# Designing a minibinder against the thioesterase YigI

The target is the medium/long-chain acyl-CoA thioesterase YigI from Acidobacteriota.

Target sequence: MPFEHKLNLRVARKHSDGVTVHFALRPEYLNLTGVLHGGVTASIADEAAWHAIENRFGYGARKSTTTEMKVNYLRPIGGKKVIARAYLLRAGATLCVSRVDIYDDRKNLSAIAIVTYMLL

Starting binder sequence: QKFFPTDADFLRGLRELQEKVANSDLTPDEIAEEYNEFIRKAAVDMGFEYIKPGSEEALDLIFN

Predicted complex (target, then binder):
Amino acid sequence: MPFEHKLNLRVARKHSDGVTVHFALRPEYLNLTGVLHGGVTASIADEAAWHAIENRFGYGARKSTTTEMKVNYLRPIGGKKVIARAYLLRAGATLCVSRVDIYDDRKNLSAIAIVTYMLL
Amino acid sequence: QKFFPTDADFLRGLRELQEKVANSDLTPDEIAEEYNEFIRKAAVDMGFEYIKPGSEEALDLIFN
């Protein structure tokens, strides 16, 4: 099963400037303290940014790949789900850059990511 | 005319902002404010209506 399918992300809303996605938390995604593993948070950010690109161009219209990501972890994430809002900041000839704001299920802003893609 | 005519101009602007933030003693709110103008310019270049991240309008779109 591809990694993207294992994340179980759902696009909850499409916006003119990006997407909102929901991600259901599973126990295997938690670290030893019961908090969402930071690498999973980064994977959510990456997938949300990808959906923002696909929303802009049309799903399947352009191949792309992640080249860089910076994540600021603001608050531990627990609960039942994560909500990510991806804003497409740049869609140039080869460069796509998105901001992803990641909320816990109590609406606390818990991480901010800047995600860079290259269009192939 | 765009604020960032090329991808190189955009990346240079983003990198300079990130370096400024990294080399400062800014609070989270001050960091967010430093990013606001860059994000607004990016939205204008994309032809998007600017909705300030974290604002009531932005949160209404996410949660309602």

All structures and binding outcomes described here are computational estimates, and none has been measured.

## The edges of the interface

The first mutant changes binder Ala42 to Arg, Pro53 to Gln and Leu59 to Thr. In the parent, here the starting design, these residues rest on target Leu89, on Tyr87 and Arg99, and on Tyr103, respectively. The mutant is predicted to destabilize the complex greatly. Arg42 gains a salt bridge to target Asp17, but Gln53 only grazes its partners and Thr59 loses contact. The new ion pair probably cannot make up for poorer packing.

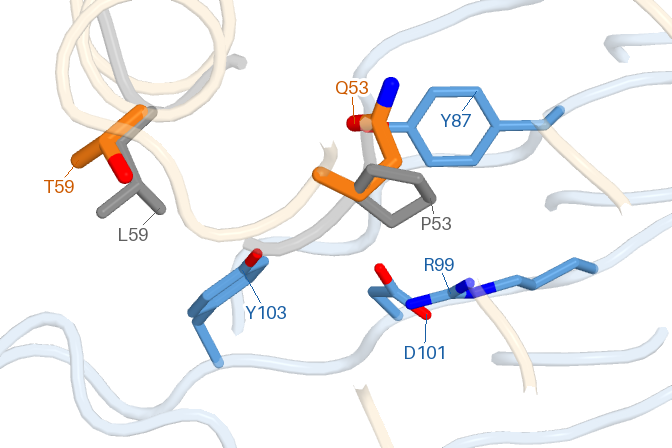
Pro53 to Gln and Leu59 to Thr near target Tyr87, Arg99, Asp101 and Tyr103, with old side chains gray, new ones orange and target residues blue. Each close-up shows one of several predicted models, with close polar atoms joined by dashes; the text follows the consensus of the predictions, so the two can differ.

Mutant 2 takes Phe4, whose backbone hydrogen-bonds to target Arg90, to Ser, and Leu59, which lies on target Tyr103, to Asn. Predicted stability is essentially unchanged, and the parent stays. Neither new residue holds a contact, but binder Thr6 adds a hydrogen bond to Arg90 and Phe3 reaches target Leu95, perhaps compensating.

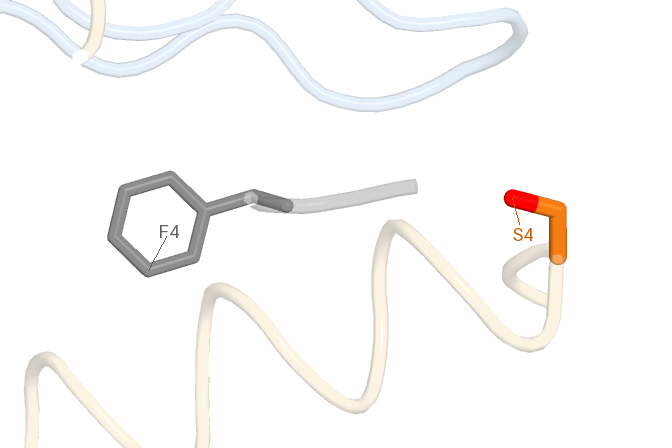
Phe4 to Ser, with the old binder overlaid on the new pose and no target residue near enough to draw.

## Around target Leu89 and Arg90

Mutant 3 combines Phe10 to Asn, Met46 to Glu and Leu59 to Gly. Phe10 covers target Leu89, Arg90 and Val97, Met46 lies along target Leu88 to Ala91, and Leu59 meets target Tyr103. Strong destabilization is predicted. Asn10 keeps only Arg90, Gly59 touches nothing, and Glu46 leaves both leucines while pairing with target Arg56. Stripping nonpolar cover from this patch is the likely cost.

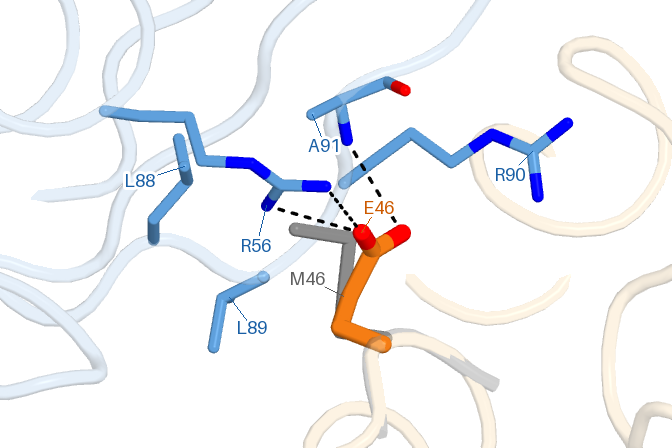
Met46 to Glu beside target Arg56 and Leu88 to Ala91.

Binder Asp7 forms a salt bridge with target Arg90 and leans on Leu95, whereas Ile51 has no lasting contact. Changing Asp7 to Thr and Ile51 to Val is predicted to destabilize the complex. Thr7 still hydrogen-bonds to Arg90, but both it and binder Leu11 lose Leu95. Thinner packing there may matter, although Val51 could also contribute.

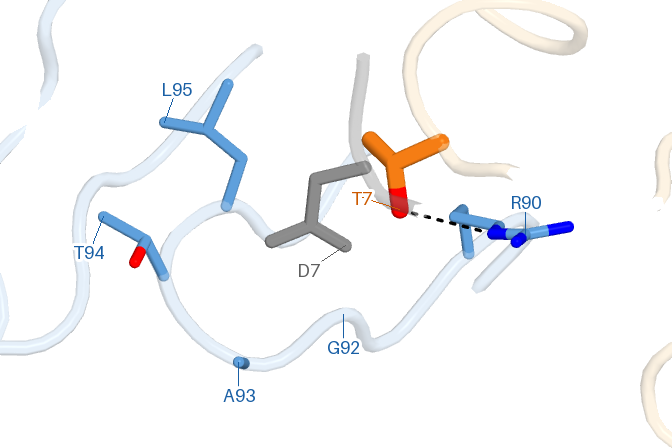
Asp7 to Thr near target Arg90, Thr94 and Leu95.

Mutant 5 carries Leu11 to His, Asp45 to Glu and Phe48 to Arg. Leu11 touches target Leu95, Asp45 brushes Arg90, and Phe48 sits against Asp17 and Leu88. The complex is predicted to be much less stable. His11 keeps Leu95 and Glu45 makes no contact, while Arg48 gives up Leu88 and approaches target Arg56. Repulsion between these arginines plausibly adds to the lost packing.

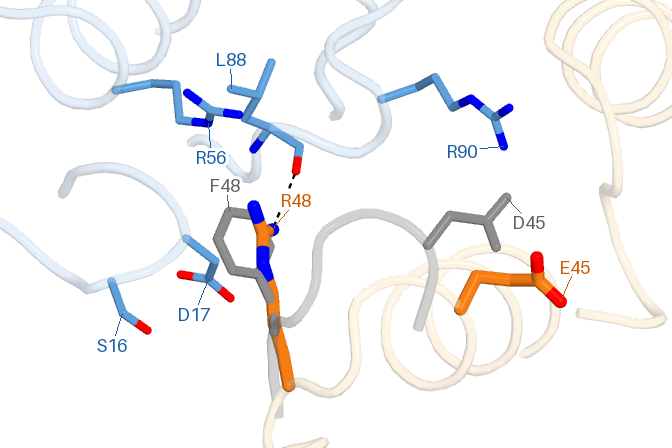
Phe48 to Arg and Asp45 to Glu near target Asp17, Arg56, Leu88 and Arg90.

Next come Ser24 to Gly, Val44 to Ala and Asp45 to Asn. Of the original residues, only Asp45 reaches the target, with its faint touch on Arg90. This mutant is predicted to stabilize the complex and becomes the parent. None of the new residues holds a contact, so the gain has no direct explanation. It may reflect a shift in pose, since binder Ala32 and Tyr35 now engage target Arg99.

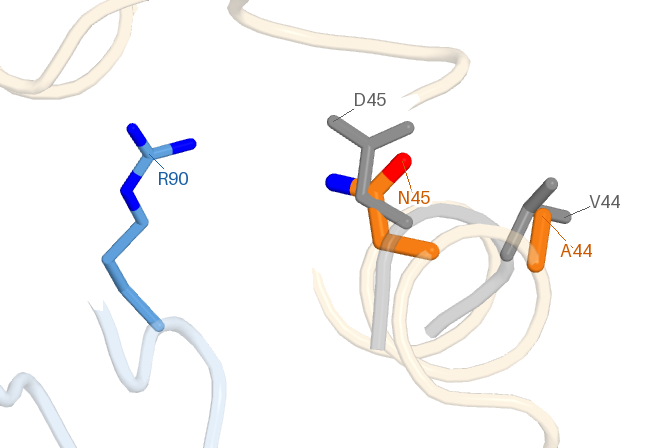
Asp45 to Asn and Val44 to Ala, shown with target Arg90.

## The second and third helices

Mutant 7 changes Leu59 to Val and Phe63 to Leu. Both parent residues touch target Tyr103, and Phe63 also covers Ile83 and Lys107. A large destabilization is predicted. Val59 moves to Lys107, and Leu63 only skims target Arg13 and Lys107. Because mutant 2 tolerates the loss of Leu59, removal of the aromatic ring is the likelier cause.

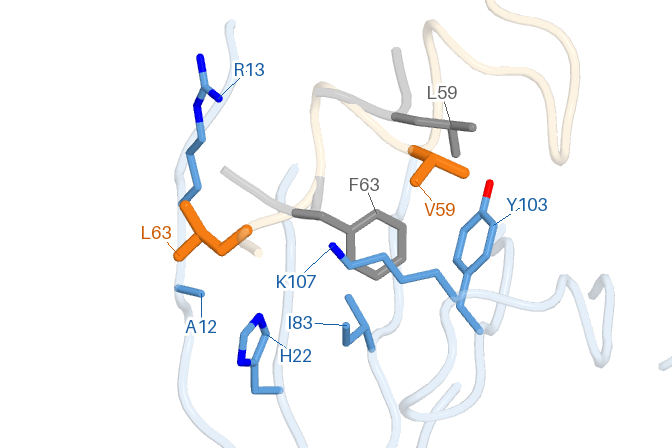
Phe63 to Leu and Leu59 to Val near target Arg13, Ile83, Tyr103 and Lys107.

In the current parent, Ile39 contacts target Tyr87 and Arg99, and Met46 contacts Leu88. Substituting Ile39 to Thr and Met46 to Tyr is predicted to stabilize the complex, and both are carried forward. Thr39 sits on target Leu89 and hydrogen-bonds to Arg99, while Tyr46 lies against Arg90 and bonds to the Ala91 backbone. Binder Tyr35 also gains a hydrogen bond to target Asn72. A small hydroxyl side chain may suit Arg99, but the two substitutions are not tested separately.

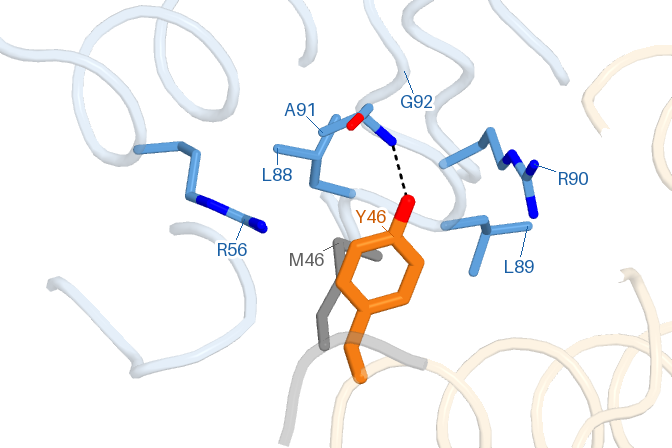
Met46 to Tyr beside target Arg56 and Leu88 to Gly92.

Mutant 9 makes the substitutions Tyr35 to Lys, Pro53 to Leu and Ile62 to Val. Tyr35 hydrogen-bonds to target Asn72 and, through its backbone, to Arg99, and it covers Ile112 and Ile114. Pro53 rests on target Tyr87 and Arg99, and Ile62 on Ile83, Arg85 and Tyr103. The prediction is severe destabilization, with no reliable binding arrangement from which to read contacts. Placing a charge over the target's isoleucines is one plausible cause.

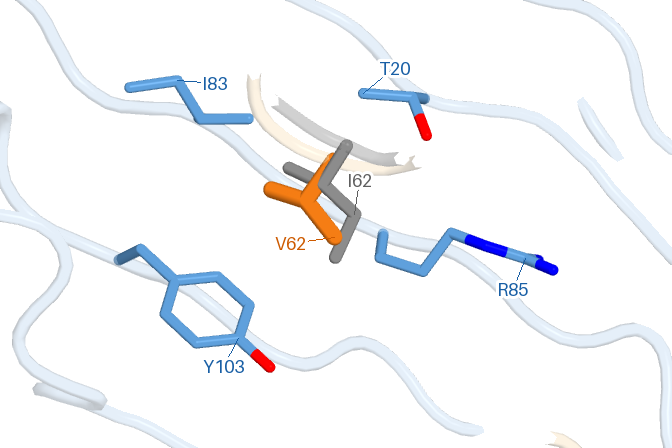
Ile62 to Val with target Thr20, Ile83, Arg85 and Tyr103.

Ala42 to Tyr, Phe48 to Ile and Pro53 to Glu alter residues that touch target Leu89, Ser16 and Asp17, and Tyr87 and Arg99, respectively. Together they are predicted to destabilize the complex sharply. Tyr42 bonds to the Leu89 backbone, but binder Thr39 loses that leucine and Ile48 loses contact altogether. Glu53 pairs with Arg99 while approaching the like charge of target Asp101. Crowding and repulsion may outweigh the new bonds.

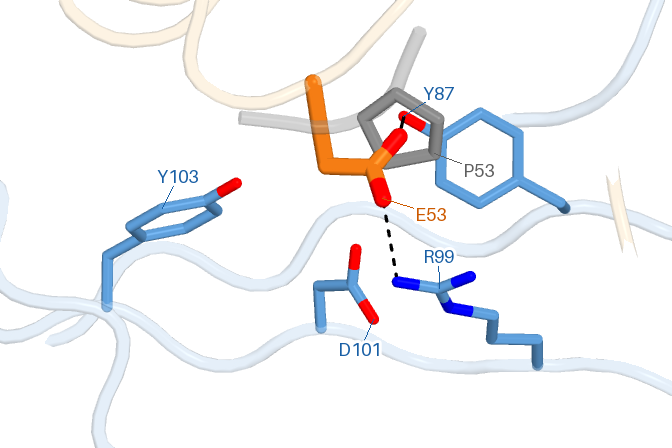
Pro53 to Glu among target Tyr87, Arg99, Asp101 and Tyr103.

## Aromatic positions and their neighbors

Mutant 11 changes Phe10 to Trp and Phe48 to Tyr. Phe10 lies on target Leu89, Arg90 and Val97, and Phe48 on Ser16 and Asp17. The complex is predicted to be about as stable as before, so the parent is retained. Both rings keep their partners, and Tyr48 adds a hydrogen bond to the backbone of target Leu88. These sites appear to accept other aromatic side chains.

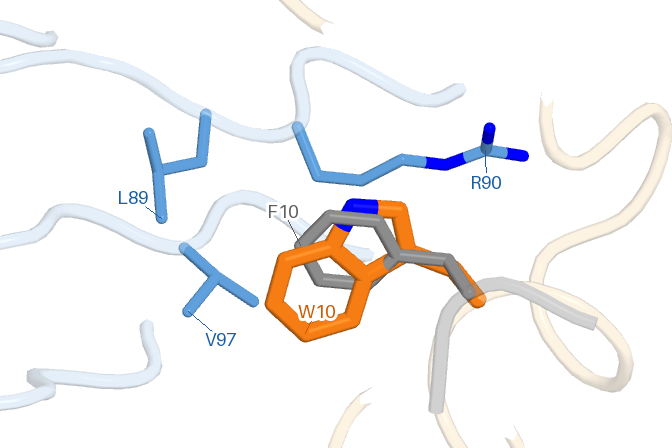
Phe10 to Trp against target Leu89, Arg90 and Val97.

Mutant 12 combines Gln18 to Asn, Tyr35 to Lys and Ile62 to Trp. Gln18 touches target Lys70, Tyr35 spans Asn72, Arg99, Ile112 and Ile114, and Ile62 meets Ile83, Arg85 and Tyr103. It is predicted to destabilize the complex drastically, and again no trustworthy pose emerges. Sharing Lys35 with mutant 9 points to the loss of tyrosine, although both mutants also replace Ile62.

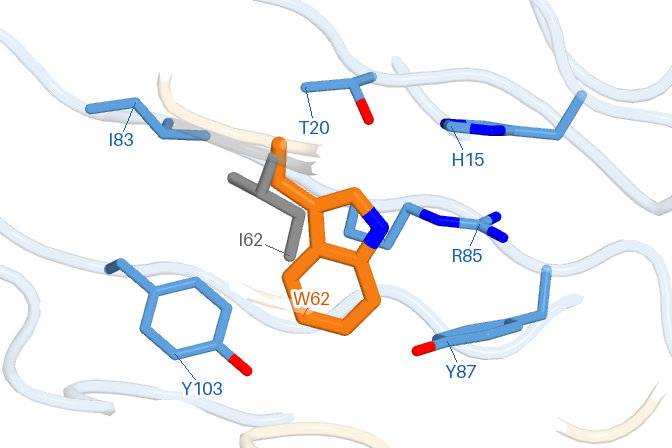
Ile62 to Trp near target His15, Ile83, Arg85, Tyr87 and Tyr103.

Asn45 to Asp and Tyr46 to Met restore two starting residues. In the parent, Asn45 grazes target Arg90, while Tyr46 lies on Arg90 and bonds to the Ala91 backbone. The pair is predicted to stabilize the complex, giving a new parent. Asp45 remains marginal, but Met46 spreads along target Leu88 to Ala91, and binder Phe48 regains Leu88. Flexible methionine may fit this surface better, and aspartate may complement the nearby arginine. The result also hints that Thr39 supplied the gain in mutant 8.

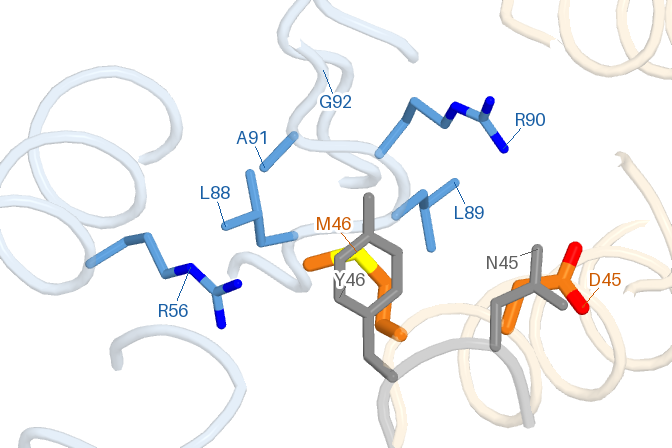
Tyr46 to Met and Asn45 to Asp beside target Arg56 and Leu88 to Gly92.

## Across the target's sheet

Mutant 14 changes Pro28, which touches target Leu74, to Gln, and Ile62, which contacts Ile83, Arg85 and Tyr103, to Arg. Destabilization is predicted. Gln28 keeps Leu74 and bonds to its backbone, but Arg62 finds no stable partner and binder Phe63 loses target Tyr103 and Lys107. A positive charge probably suits this partly nonpolar, partly basic site poorly.

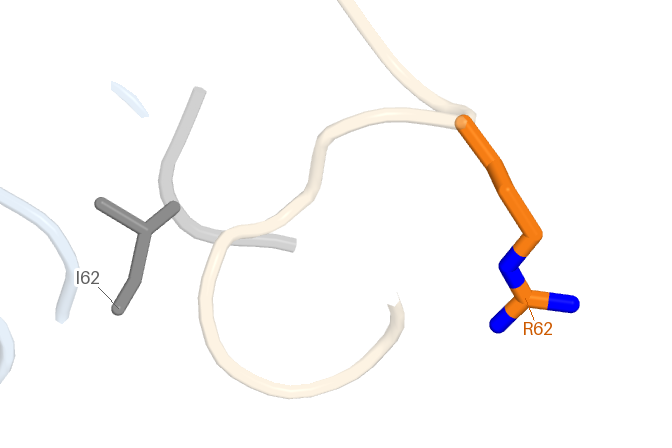
Ile62 to Arg, with the old binder superimposed on the new pose and no target residue within drawing range.

Mutant 15 introduces Leu14 to Trp, Val21 to Tyr and Ala42 to Leu. The parent residues touch target Ile114, Asn72 (faintly) and Leu89, respectively. Predicted stability falls steeply. Trp14 keeps Ile114 and bonds to target Glu68, both new rings reach Lys70, and Leu42 stays on Leu89. However, binder Phe10 and Phe38 lose Leu89, suggesting that the added bulk displaces existing packing.

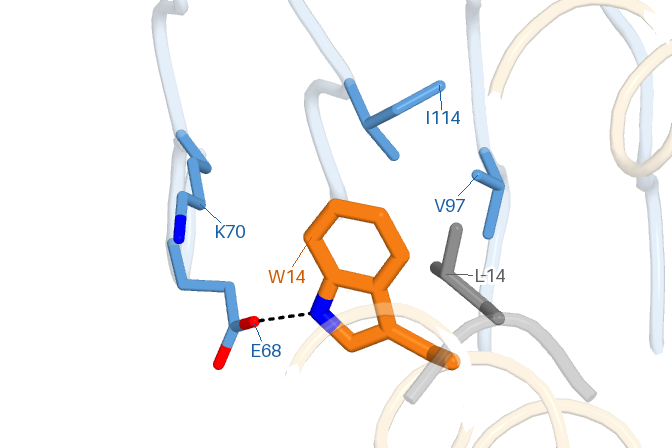
Leu14 to Trp with target Glu68, Lys70, Val97 and Ile114.

Asp7 to Glu and Glu49 to Arg follow. Asp7 pairs with target Arg90 and touches Leu95, while Glu49 just reaches Asp17. No appreciable change in stability is predicted, and the parent stands. Glu7 loses the salt bridge but keeps Leu95, and Arg49 makes no contact. Set beside mutant 4, this suggests that touching Leu95 matters more at position 7 than the ion pair.

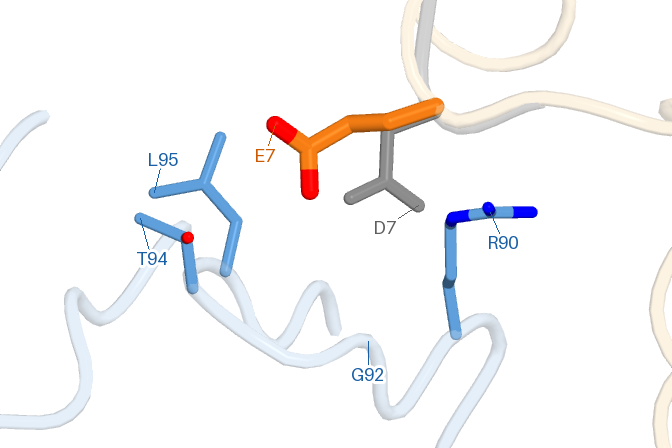
Asp7 to Glu near target Arg90, Thr94 and Leu95.

Mutant 17 changes Tyr50 to Met, Ile51 to Pro and Ile62 to Leu. The two loop residues have no persistent contacts, while Ile62 occupies its site on target Ile83, Arg85 and Tyr103. The complex is predicted to be strongly destabilized. Leu62 keeps those partners and Met50 gains target Asp17 and Tyr87, but binder Thr39 loses Leu89 and Phe48 loses Leu88. The contacts explain little of so large an effect, though proline may distort the loop.

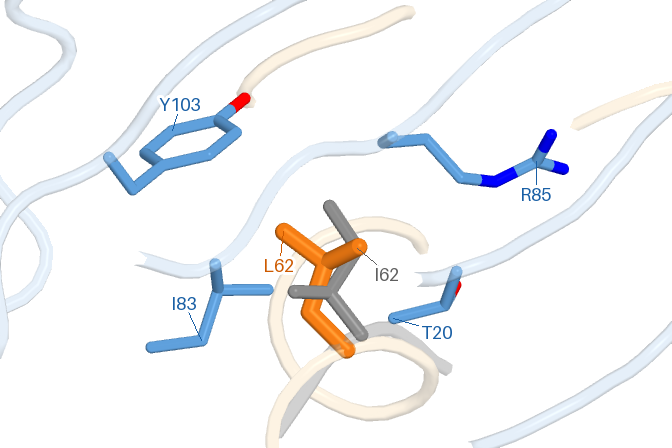
Ile62 to Leu in mutant 17, with target Thr20, Ile83, Arg85 and Tyr103.

Mutant 18 joins Asn36 to Asp and Tyr50 to Phe with the same Ile62 to Leu. Asn36 hydrogen-bonds to target Arg99, Tyr50 has no regular partner, and Ile62 sits as before. This combination is predicted to destabilize the complex. Asp36 forms a salt bridge with Arg99, Leu62 adds target Thr20, and Phe50 brushes Tyr87 and Arg99. Binder Pro53 loses both of those last residues, which may cost more than the ion pair supplies.

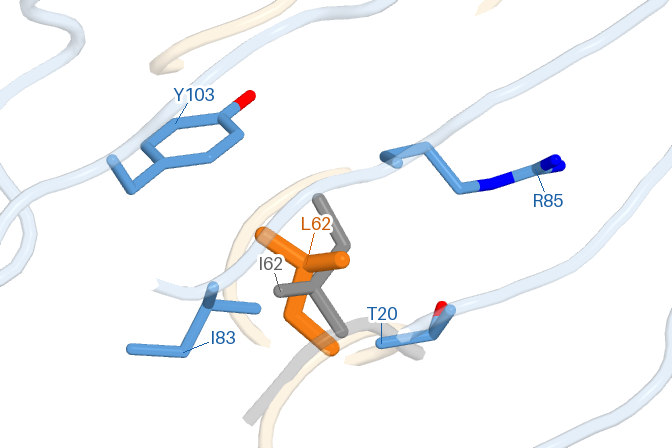
Ile62 to Leu in mutant 18, with target Thr20, Ile83, Arg85 and Tyr103.

Mutant 19 changes Gln18 to Leu and Thr39 to Ser. Gln18 rests on target Lys70, and Thr39 touches Leu89 while hydrogen-bonding to Arg99. Predicted stability holds level, leaving the parent in place. Leu18 only grazes Lys70 and target Ile114, and Ser39 loses Leu89 but keeps the hydrogen bond. The hydroxyl therefore seems more important than threonine's methyl group.

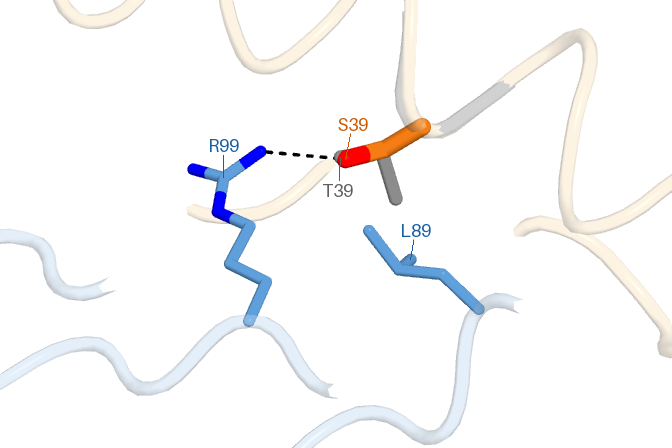
Thr39 to Ser beside target Leu89 and Arg99.

## What the target asks of a binder

The best design is mutant 13, which differs from the start by Ser24 to Gly, Ile39 to Thr and Val44 to Ala. It is predicted to form a far more stable complex, with a confidently modelled interface.

Final binder sequence: QKFFPTDADFLRGLRELQEKVANGDLTPDEIAEEYNEFTRKAAADMGFEYIKPGSEEALDLIFN

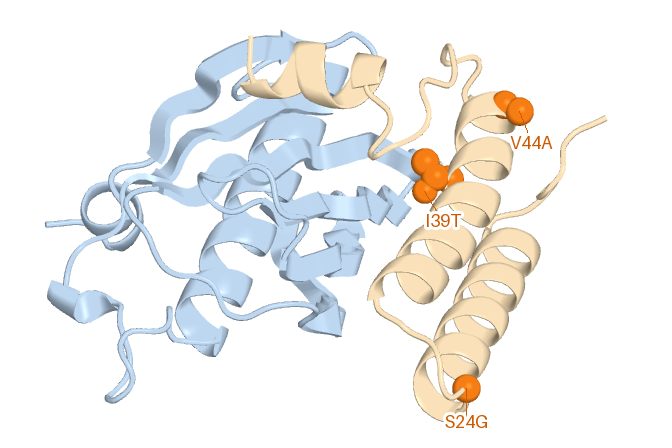
The final complex, with the target pale blue, the binder pale orange and side chains that differ from the start as orange spheres.

The predictions favor close, largely nonpolar cover over target Leu88 to Ala91 and Val97. This comes from aromatic rings at binder positions 10 and 48, methionine at 46 and a small alanine at 42. Target Arg99 appears to suit a hydroxyl at binder position 39, supported by Asn36 and Pro53. Binder Tyr35 is favored over target Asn72, Ile112 and Ile114, as are Ile62 and Phe63 over target Ile83 and Tyr103. Binder positions 4, 18, 49 and 59 look more permissive.

Because substitutions come in groups, these assignments remain inferences. The predictions argue against bulk at binder position 42, lysine at 35, arginine at 48 and replacement of Pro53 or Ile62. They also discourage trading packing for salt bridges, since mutants that make that exchange are predicted to destabilize the complex.